Nanobody designs against a PilZ domain-containing protein

The target, a PilZ domain-containing protein from Alphaproteobacteria: MRPCVNFGSNLAYSEIRREGREDVYYRARAFGPDAKQLNFIIVNISPHGLMARCDDAFETGARIRVVLPHAGTVVADVRWALGGRIGCQFERAIDLASYYELISTMVKAK

The starting nanobody: DVQLVESGGGLVHPGGSLRLSCAASGRTFSILAMGWFRQAPGKDREFVAAILWSDGGAYYADSVQGRFTISRDNDKNSVYLQMNSLKPEDTAVYYCAALLSYGSPTDLKYYDYWGRGTQVTVSS

Computed backbone of the complex, before any changes:
């Protein structure tokens, strides 16, 4: 249970924004190291990384490019790929302003 | 910031069953996966099973595949390990753990928070 947010204070709000992790279901354009387009459905995202449904095999450390709304094309380092799921960390964290716009788009997408 | 409490361990004869529970509290909205690991006397801690929080996808060590089932209850922030057809080799302290990063759910080094463990002993 989170405490009530005080409208005159940004501290608690800033801490909530930094955590930013969201469950989503968003089909994204993504490209493997060989530039082949992947079947890539993001199921969880934060400013620092994502988890997606993707059946392609990758070695740890492989780099994929993911096209994200409001954040453009980001480079994601594959941490693991098992059982049709893939976990990635972004090479650079998504800027928070862009991230909040991204989340607004992904959550509102039907 | 995540606290984990295991329960359900005990002594059982070979072929028996036990159900382990793990309740999570604290910053539980940040959890990406929950896992069970075990450590037998004189051995390294090893992966047993994990479940993804977002869609319930489950992973098992080869040694327990088909005998153990991991499940979750999102409303209770809890995960369970149903252990059937228990063998003496399953004797260990079982640890619940929470993954908050995008690291592999089967690799103990990425798990950020750990319970204190519950003893499972399979013996005649």
């Amino acid at each position: 249970m989170r405490p009530c947010v005080n409208f005159g204070s940004n501290l608690a709000y800033s801490e909530i924004r930094r955590e930013g992790r969201e469950d989503v279901y968003y089909r994204a354009r993504a490209f493997g190291p060989d530039a082949k387009q992947l079947n890539f459905i993001i199921v969880n995202i934060s400013p620092h990384g994502l988890m997606a449904r993707c059946d392609d095999a990758f070695e740890t450390g492989a780099r994929i490019r993911v096209v994200l709304p409001h954040a453009g094309t980001v480079v994601a380092d594959v941490r693991w790929a098992l059982g049709g799921r893939i976990g990635c960390q972004f090479e650079r964290a998504i800027d928070l302003a862009s991230y909040y716009e991204l989340i607004s788009t992904m959550v509102k997408a039907k | 910031d995540v606290q984990l409490v295991e329960s359900g361990g005990g002594l059982v004869h070979p072929g028996g069953s036990l159900r382990l529970s793990c309740a999570a509290s604290g910053r539980t909205f940040s959890i990406l996966a929950m896992g069970w690991f075990r450590q037998a006397p004189g051995k390294d801690r090893e992966f047993v099973a994990a479940i993804l929080w977002s869609d319930g996808g489950a992973y098992y060590a080869d040694s327990v595949q088909g005998r153990f089932t991991i499940s979750r209850d999102n409303d209770k922030n809890s995960v369970y390990l149903q252990m059937n057809s228990l063998k003496p080799e399953d004797t260990a302290v079982y640890y619940c753990a929470a993954l908050l990063s995008y690291g592999s759910p089967t690799d103990l080094k990425y798990y950020d928070y750990w319970g204190r463990g519950t003893q499972v002993t399979v013996s005649s």

The site lies mainly on the target's strands, where Val43, Met51, Trp80 and Leu82 offer nonpolar surface among polar and charged residues such as Arg21, Asn44, Arg53, Arg79 and Arg85. All structures and effects on binding are presumably reasonable estimates from a structure prediction model, and none is measured.

Numbering is sequential along each chain and follows no antibody scheme. Every mutation is in the nanobody, and each design is compared with the baseline, the best design up to that point.

The first design carries p.Tyr102Arg in CDR3. The tyrosine lies against target Gly49, Leu50 and Met51 and hydrogen-bonds to Asn44 and the backbones of Ser46 and Gly49, while its own backbone bonds to target Trp80. Predicted affinity is far lower, and the starting sequence stays the baseline. The model cannot place the variant with confidence. A flexible, charged arginine is probably a poor substitute for a ring that combines packing with a well-placed hydroxyl.

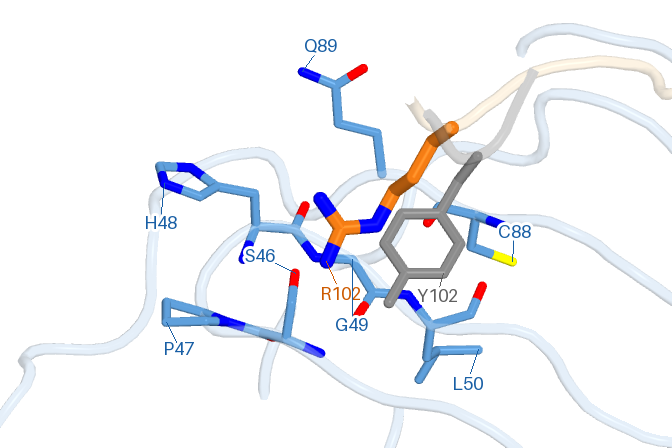
p.Tyr102Arg, laid onto the earlier pose near target Ser46, Gly49 and Leu50, with the old side chain gray, the new one orange and target residues blue. Dashes in these pictures mark polar contacts in a single prediction; the text goes by what most predictions agree on, which may be fewer bonds.

Next, p.Leu52Phe and p.Tyr59Asp enter CDR2 together. Leu52 rests on target Met51 and Arg85, and Tyr59 covers target Leu82 and hydrogen-bonds to its backbone. Computed binding goes down sharply, and the pair is dropped. No reliable pose emerges. Phenylalanine may crowd its site, or aspartate may put charge where Leu82 needs nonpolar cover, but the effects cannot be separated.

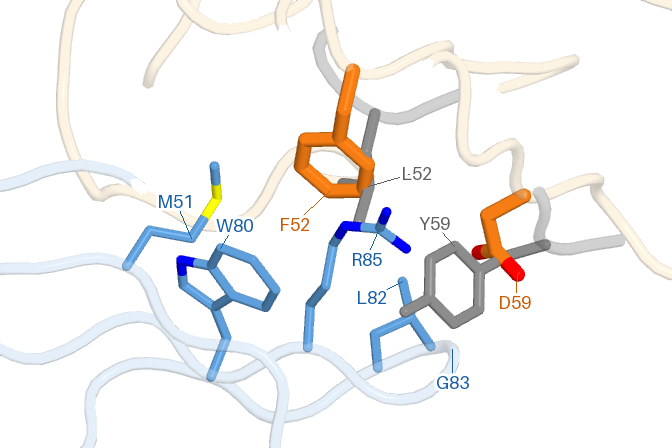
p.Leu52Phe and p.Tyr59Asp with target Met51, Trp80, Leu82 and Arg85.

Also in CDR2, p.Ser54Pro replaces a serine that only grazes target Asp23, Val43 and Met51. The design ranks better and becomes the baseline. Proline sits against target Val43, Asn44 and Met51, and the nanobody's Leu52 now reaches target Trp80. The compact nonpolar ring likely fills space that serine leaves open, and it may also steady the loop.

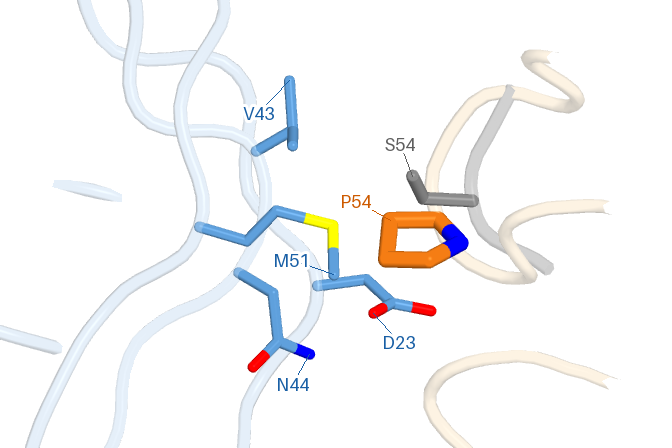
p.Ser54Pro with target Asp23, Val43, Asn44 and Met51.

In CDR1, p.Phe29Met exchanges a ring that leans on target Arg17 for a flexible chain. Predicted affinity is essentially unchanged, so the baseline keeps phenylalanine. Methionine finds no lasting partner on the target, which suggests that the Arg17 contact contributes little.

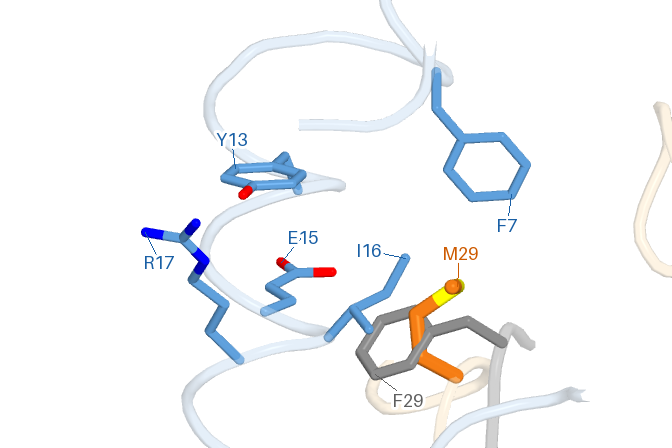
p.Phe29Met with target Tyr13, Glu15 and Arg17.

The following design pairs p.Arg27Phe in CDR1 with p.Pro54Lys. Arg27 has no consistent target contact here, while Pro54 fits against target Val43, Asn44 and Met51. The modelled interface deteriorates badly, and neither mutation is kept. The pose shifts, Lys54 lies against target Asp23, and Phe27 makes no stable contact. The nanobody's Ser30 loses its backbone hydrogen bond to target Arg21, although its Tyr102 gains packing on target Asn44. Losing the proline's fit is a plausible cause, but Phe27 may share the blame.

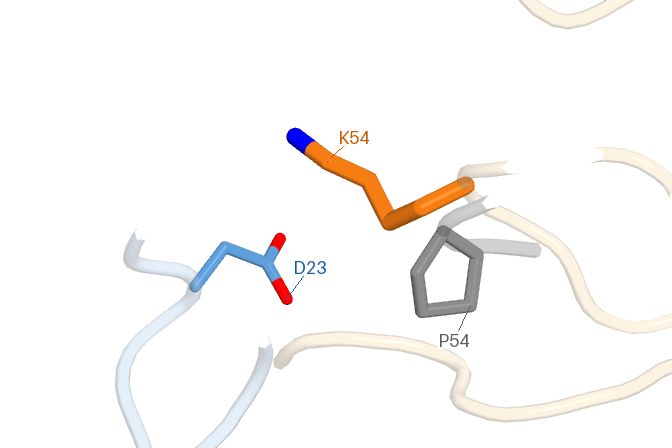
p.Pro54Lys with target Asp23, the old binder laid onto the new pose.

With p.Asp55Tyr, CDR2 gives up an aspartate that forms a salt bridge with target Arg85. This design ranks far worse and is set aside. Its placement on the target is uncertain. A bulky, neutral ring cannot replace the charge pairing and may not fit the available space.

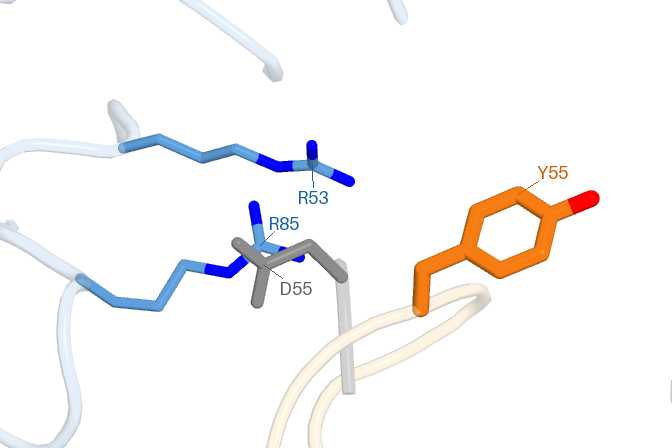
p.Asp55Tyr with target Arg53 and Arg85.

Then p.Gly57Ile in CDR2 is combined with p.Ser104Thr in CDR3. Gly57 just brushes target Arg85, and Ser104 sits against target Trp80. Computed binding drops steeply, leaving the baseline in place. Ile57 now presses on Arg85 and Thr104 still meets Trp80, so the contacts do not explain the loss. Either branched side chain might strain its loop, particularly the one replacing a flexible glycine.

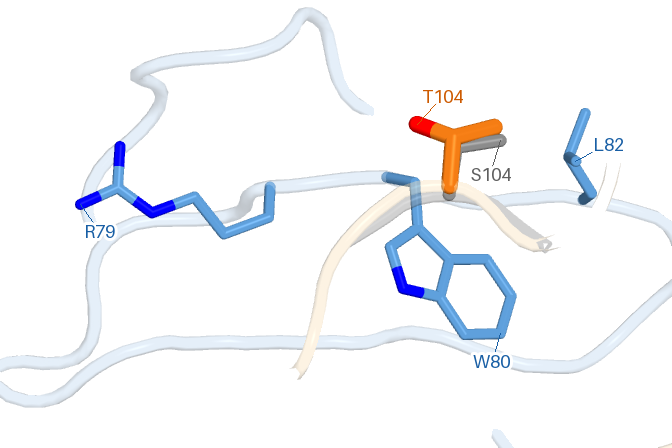
p.Ser104Thr with target Arg79, Trp80 and Leu82.

One position along, p.Pro105Leu removes a proline that lies on target Trp80. Predicted affinity is much lower, and proline stays. The model settles on no trustworthy pose. Leucine is also nonpolar, so the proline's ring shape, or its restraint of the CDR3 backbone, probably matters more than hydrophobicity alone.

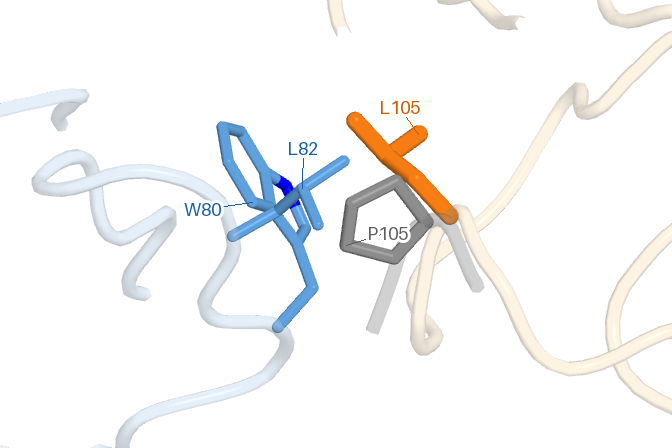
p.Pro105Leu with target Trp80 and Leu82.

The mutation p.Pro54Thr puts a small polar residue where proline contacts target Val43, Asn44 and Met51. The design ranks worse and is not adopted. Threonine retains only the packing on Asn44, consistent with the idea that nonpolar contact with Val43 and Met51 is what makes proline useful.

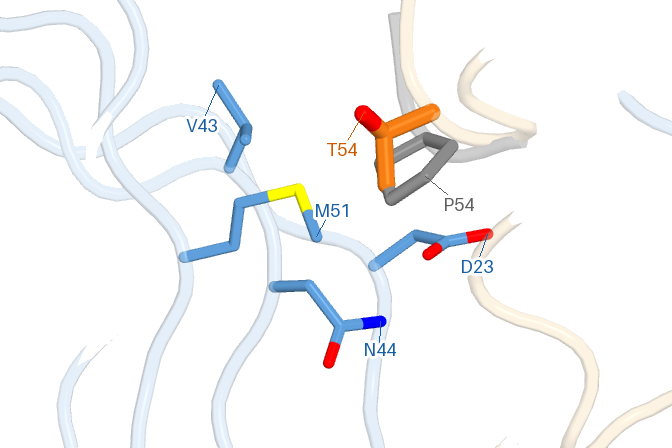
p.Pro54Thr with target Asp23, Val43, Asn44 and Met51.

Next door, p.Asp55Glu lengthens by one carbon the side chain that pairs with target Arg85. Computed binding goes down a long way, and aspartate remains. Glutamate hardly reaches Arg85. The nanobody's Leu52 also comes off target Trp80, and its Pro54 off target Asn44 and Met51. Since both tyrosine and glutamate fare poorly, this position appears to need a short side chain as well as a negative charge.

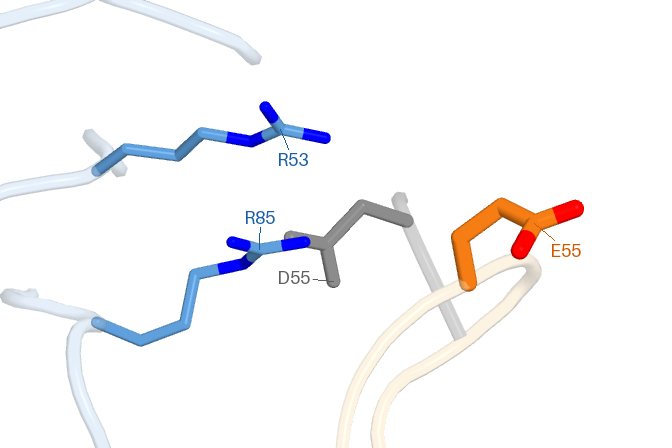
p.Asp55Glu with target Arg53 and Arg85.

In CDR3, p.Leu100Asn accompanies p.Tyr102Ile. The backbone of Leu100 hydrogen-bonds to target Arg21, while Tyr102 bonds to target Asn44, Ser46, Gly49 and Trp80 and lies along Ser46 and Gly49 to Met51. The modelled interface deteriorates, and the baseline stands. Asn100 preserves the backbone bond, but Ile102 makes none of the tyrosine's hydrogen bonds and instead meets target Arg79, Gly87 and Cys88. That loss is the likelier cause, though the mutations are not tested apart.

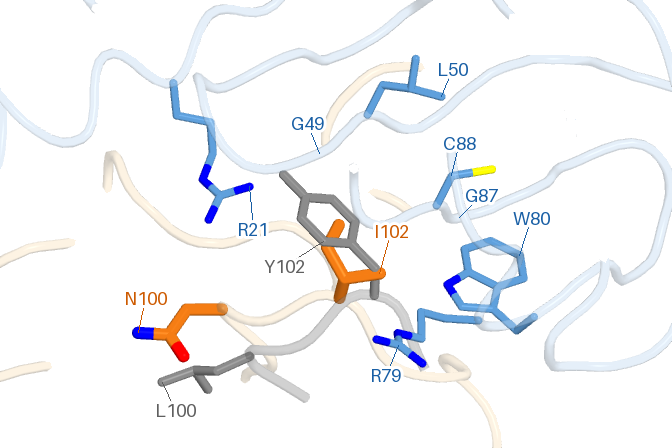
p.Tyr102Ile and p.Leu100Asn with target Arg21, Gly49, Leu50, Arg79, Gly87 and Cys88.

The mutation p.Gly103Tyr adds a large side chain where CDR3 holds the target only through a backbone hydrogen bond to Trp80. Predicted affinity is higher, and this design is the new baseline. Tyrosine keeps the backbone bond, lies against target Arg79 and Gln89, and hydrogen-bonds to Gln89. It seems to use surface that glycine cannot reach without disturbing the loop's hold.

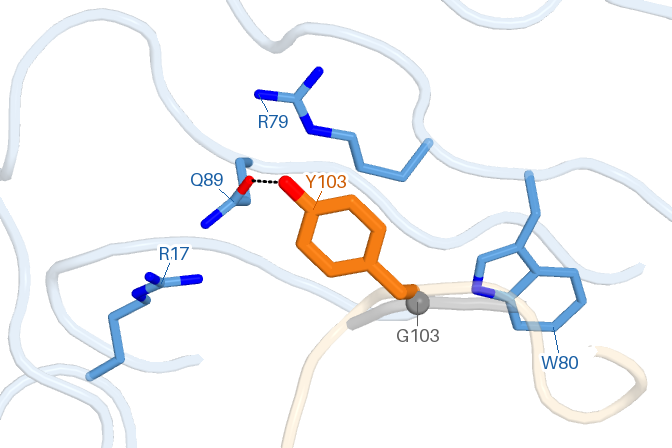
p.Gly103Tyr with target Arg79, Trp80 and Gln89.

On this background, p.Pro54Ser restores the original serine in place of the proline packed against target Val43, Asn44 and Met51. Computed binding goes down, so proline is retained. Serine only skims those residues and target Asp23. The advantage of proline thus holds with a different CDR3, again probably through closer packing.

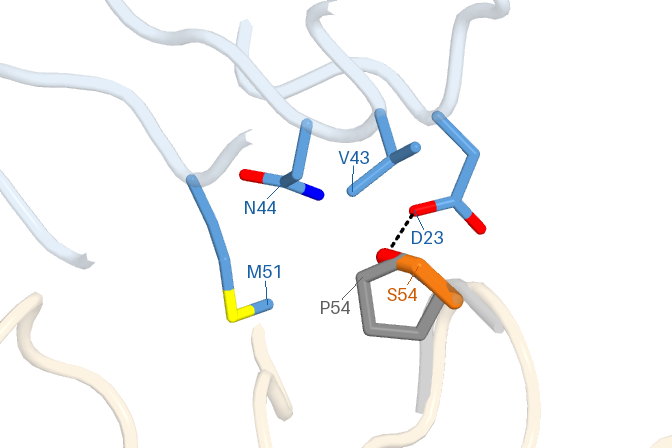
p.Pro54Ser with target Asp23, Val43, Asn44 and Met51.

Another design joins p.Phe29Met to p.Tyr103Glu. Phe29 now has only a glancing contact with target Arg21, while Tyr103 engages target Arg79 and Gln89 and bonds through its backbone to Trp80. The modelled interface improves, and both mutations pass into the baseline. Glu103 gives up Gln89 but forms a salt bridge with Arg79, keeping the packing there and the backbone bond. Met29 again has no lasting contact and was neutral on its own earlier, so the new charge pair is the likely source of the gain.

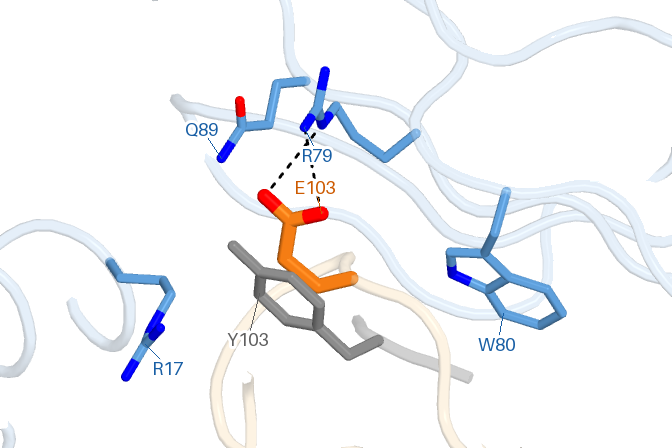
p.Tyr103Glu with target Arg17, Arg79, Trp80 and Gln89.

Then p.Pro54Ser is tried alongside p.Glu103Arg, replacing the proline on target Val43, Asn44 and Met51 and the glutamate paired with target Arg79. The design ranks worse, and both mutations are discarded. Ser54 this time hydrogen-bonds to target Asp23 and Asn44 and touches Val43. Arg103 keeps its packing and backbone bond but brings positive charge close to Arg79, and the nanobody's Tyr102 loses hydrogen bonds to target Arg21 and Trp80. Repulsion plausibly contributes, but serine alone already ranks worse, so the share due to arginine is unknown.

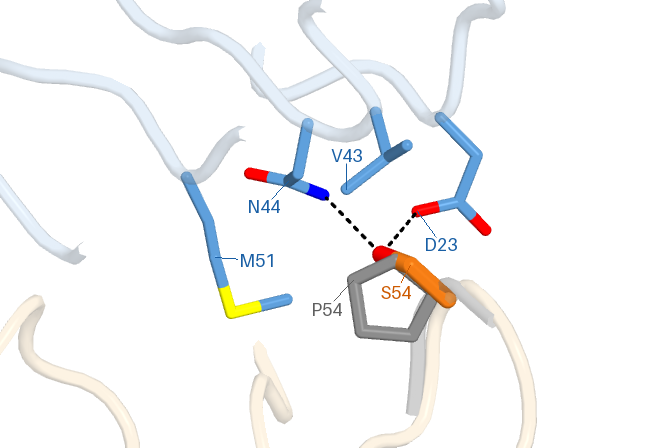
p.Pro54Ser with target Asp23, Val43, Asn44 and Met51.

The mutation p.Ser101Gly trims a CDR3 residue with no regular target partner. Computed binding holds about level, and the baseline keeps serine. Glycine makes faint contact with target Arg17, and the nanobody's Tyr102 loses its backbone bond to target Trp80. Neither the serine side chain nor that bond seems decisive on its own.

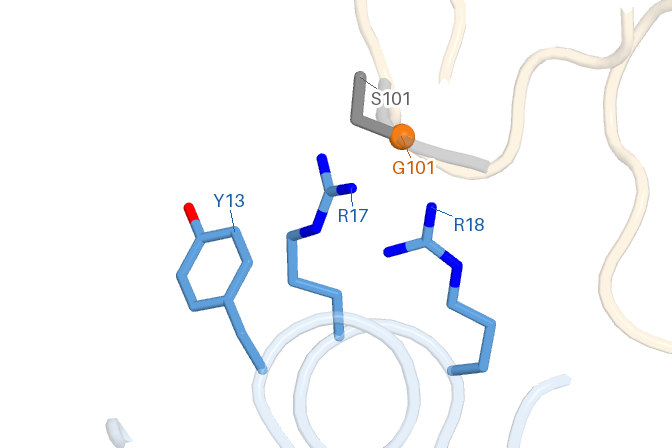
p.Ser101Gly with target Tyr13, Arg17 and Arg18.

Also in CDR3, p.Leu100Val comes with p.Asp112Pro. Leu100 now rests on target Arg18 as well as bonding through its backbone to Arg21, whereas Asp112 has no persistent contact. Predicted affinity stays much the same, and the pair is not carried forward. Val100 keeps the backbone bond but leaves Arg18, Pro112 gains no partner, and the nanobody's Tyr102 loses its hydrogen bond to target Arg21. The lost contacts appear to be peripheral.

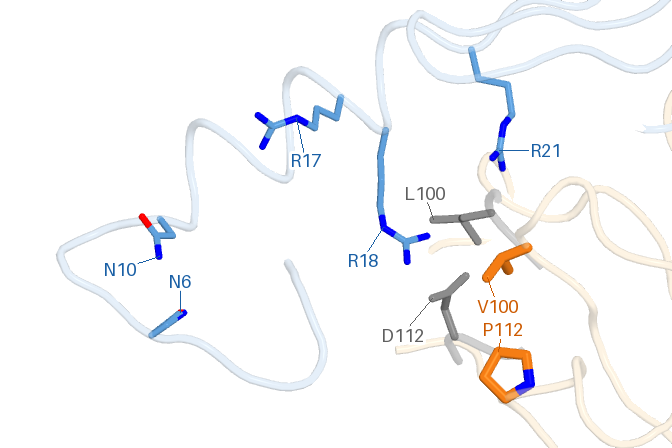
p.Leu100Val and p.Asp112Pro with target Arg17, Arg18 and Arg21.

The best design overall differs from the start by p.Phe29Met, p.Ser54Pro and p.Gly103Glu. It ranks far better than the starting nanobody, and its interface is predicted with confidence.

Its sequence: DVQLVESGGGLVHPGGSLRLSCAASGRTMSILAMGWFRQAPGKDREFVAAILWPDGGAYYADSVQGRFTISRDNDKNSVYLQMNSLKPEDTAVYYCAALLSYESPTDLKYYDYWGRGTQVTVSS

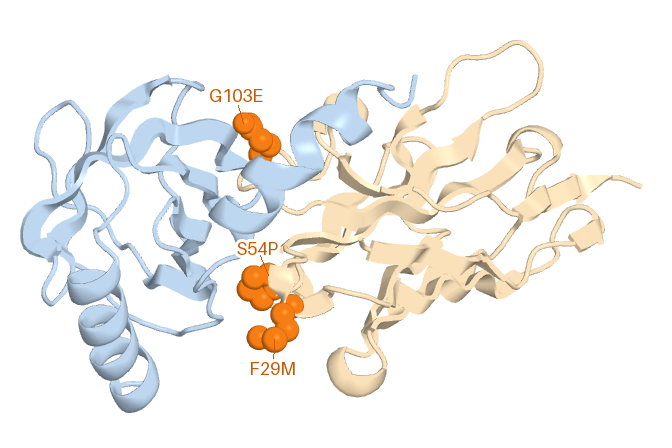
The whole final complex, with the target pale blue, the binder pale orange and the side chains that differ from the start as orange spheres.

Against this target, the predictions favor a binder that packs closely around Met51 and Trp80 and meets the nearby arginines with acidic side chains. In CDR3, that means tyrosine at 102 to pack and hydrogen-bond between target Asn44 and Met51, and proline at 105 on target Trp80. Position 103 has room for a side chain, with tyrosine preferred to glycine and glutamate, paired with target Arg79, apparently better still. In CDR2, the predictions favor proline at 54 against target Val43, Asn44 and Met51, and a short aspartate at 55 facing target Arg53 and Arg85. The nanobody's Leu52, Gly57, Tyr59 and Ser104 are safest left alone, although they were changed only in pairs. Its positions 29 and 101 look tolerant, as do 100 and 112 for the replacements tried together there.

The changes to avoid, by these predictions, are polar or charged replacements for the nanobody's Pro54, longer or bulkier residues at 55, loss of the rings at 102 and 105, and probably positive charge facing target Arg79.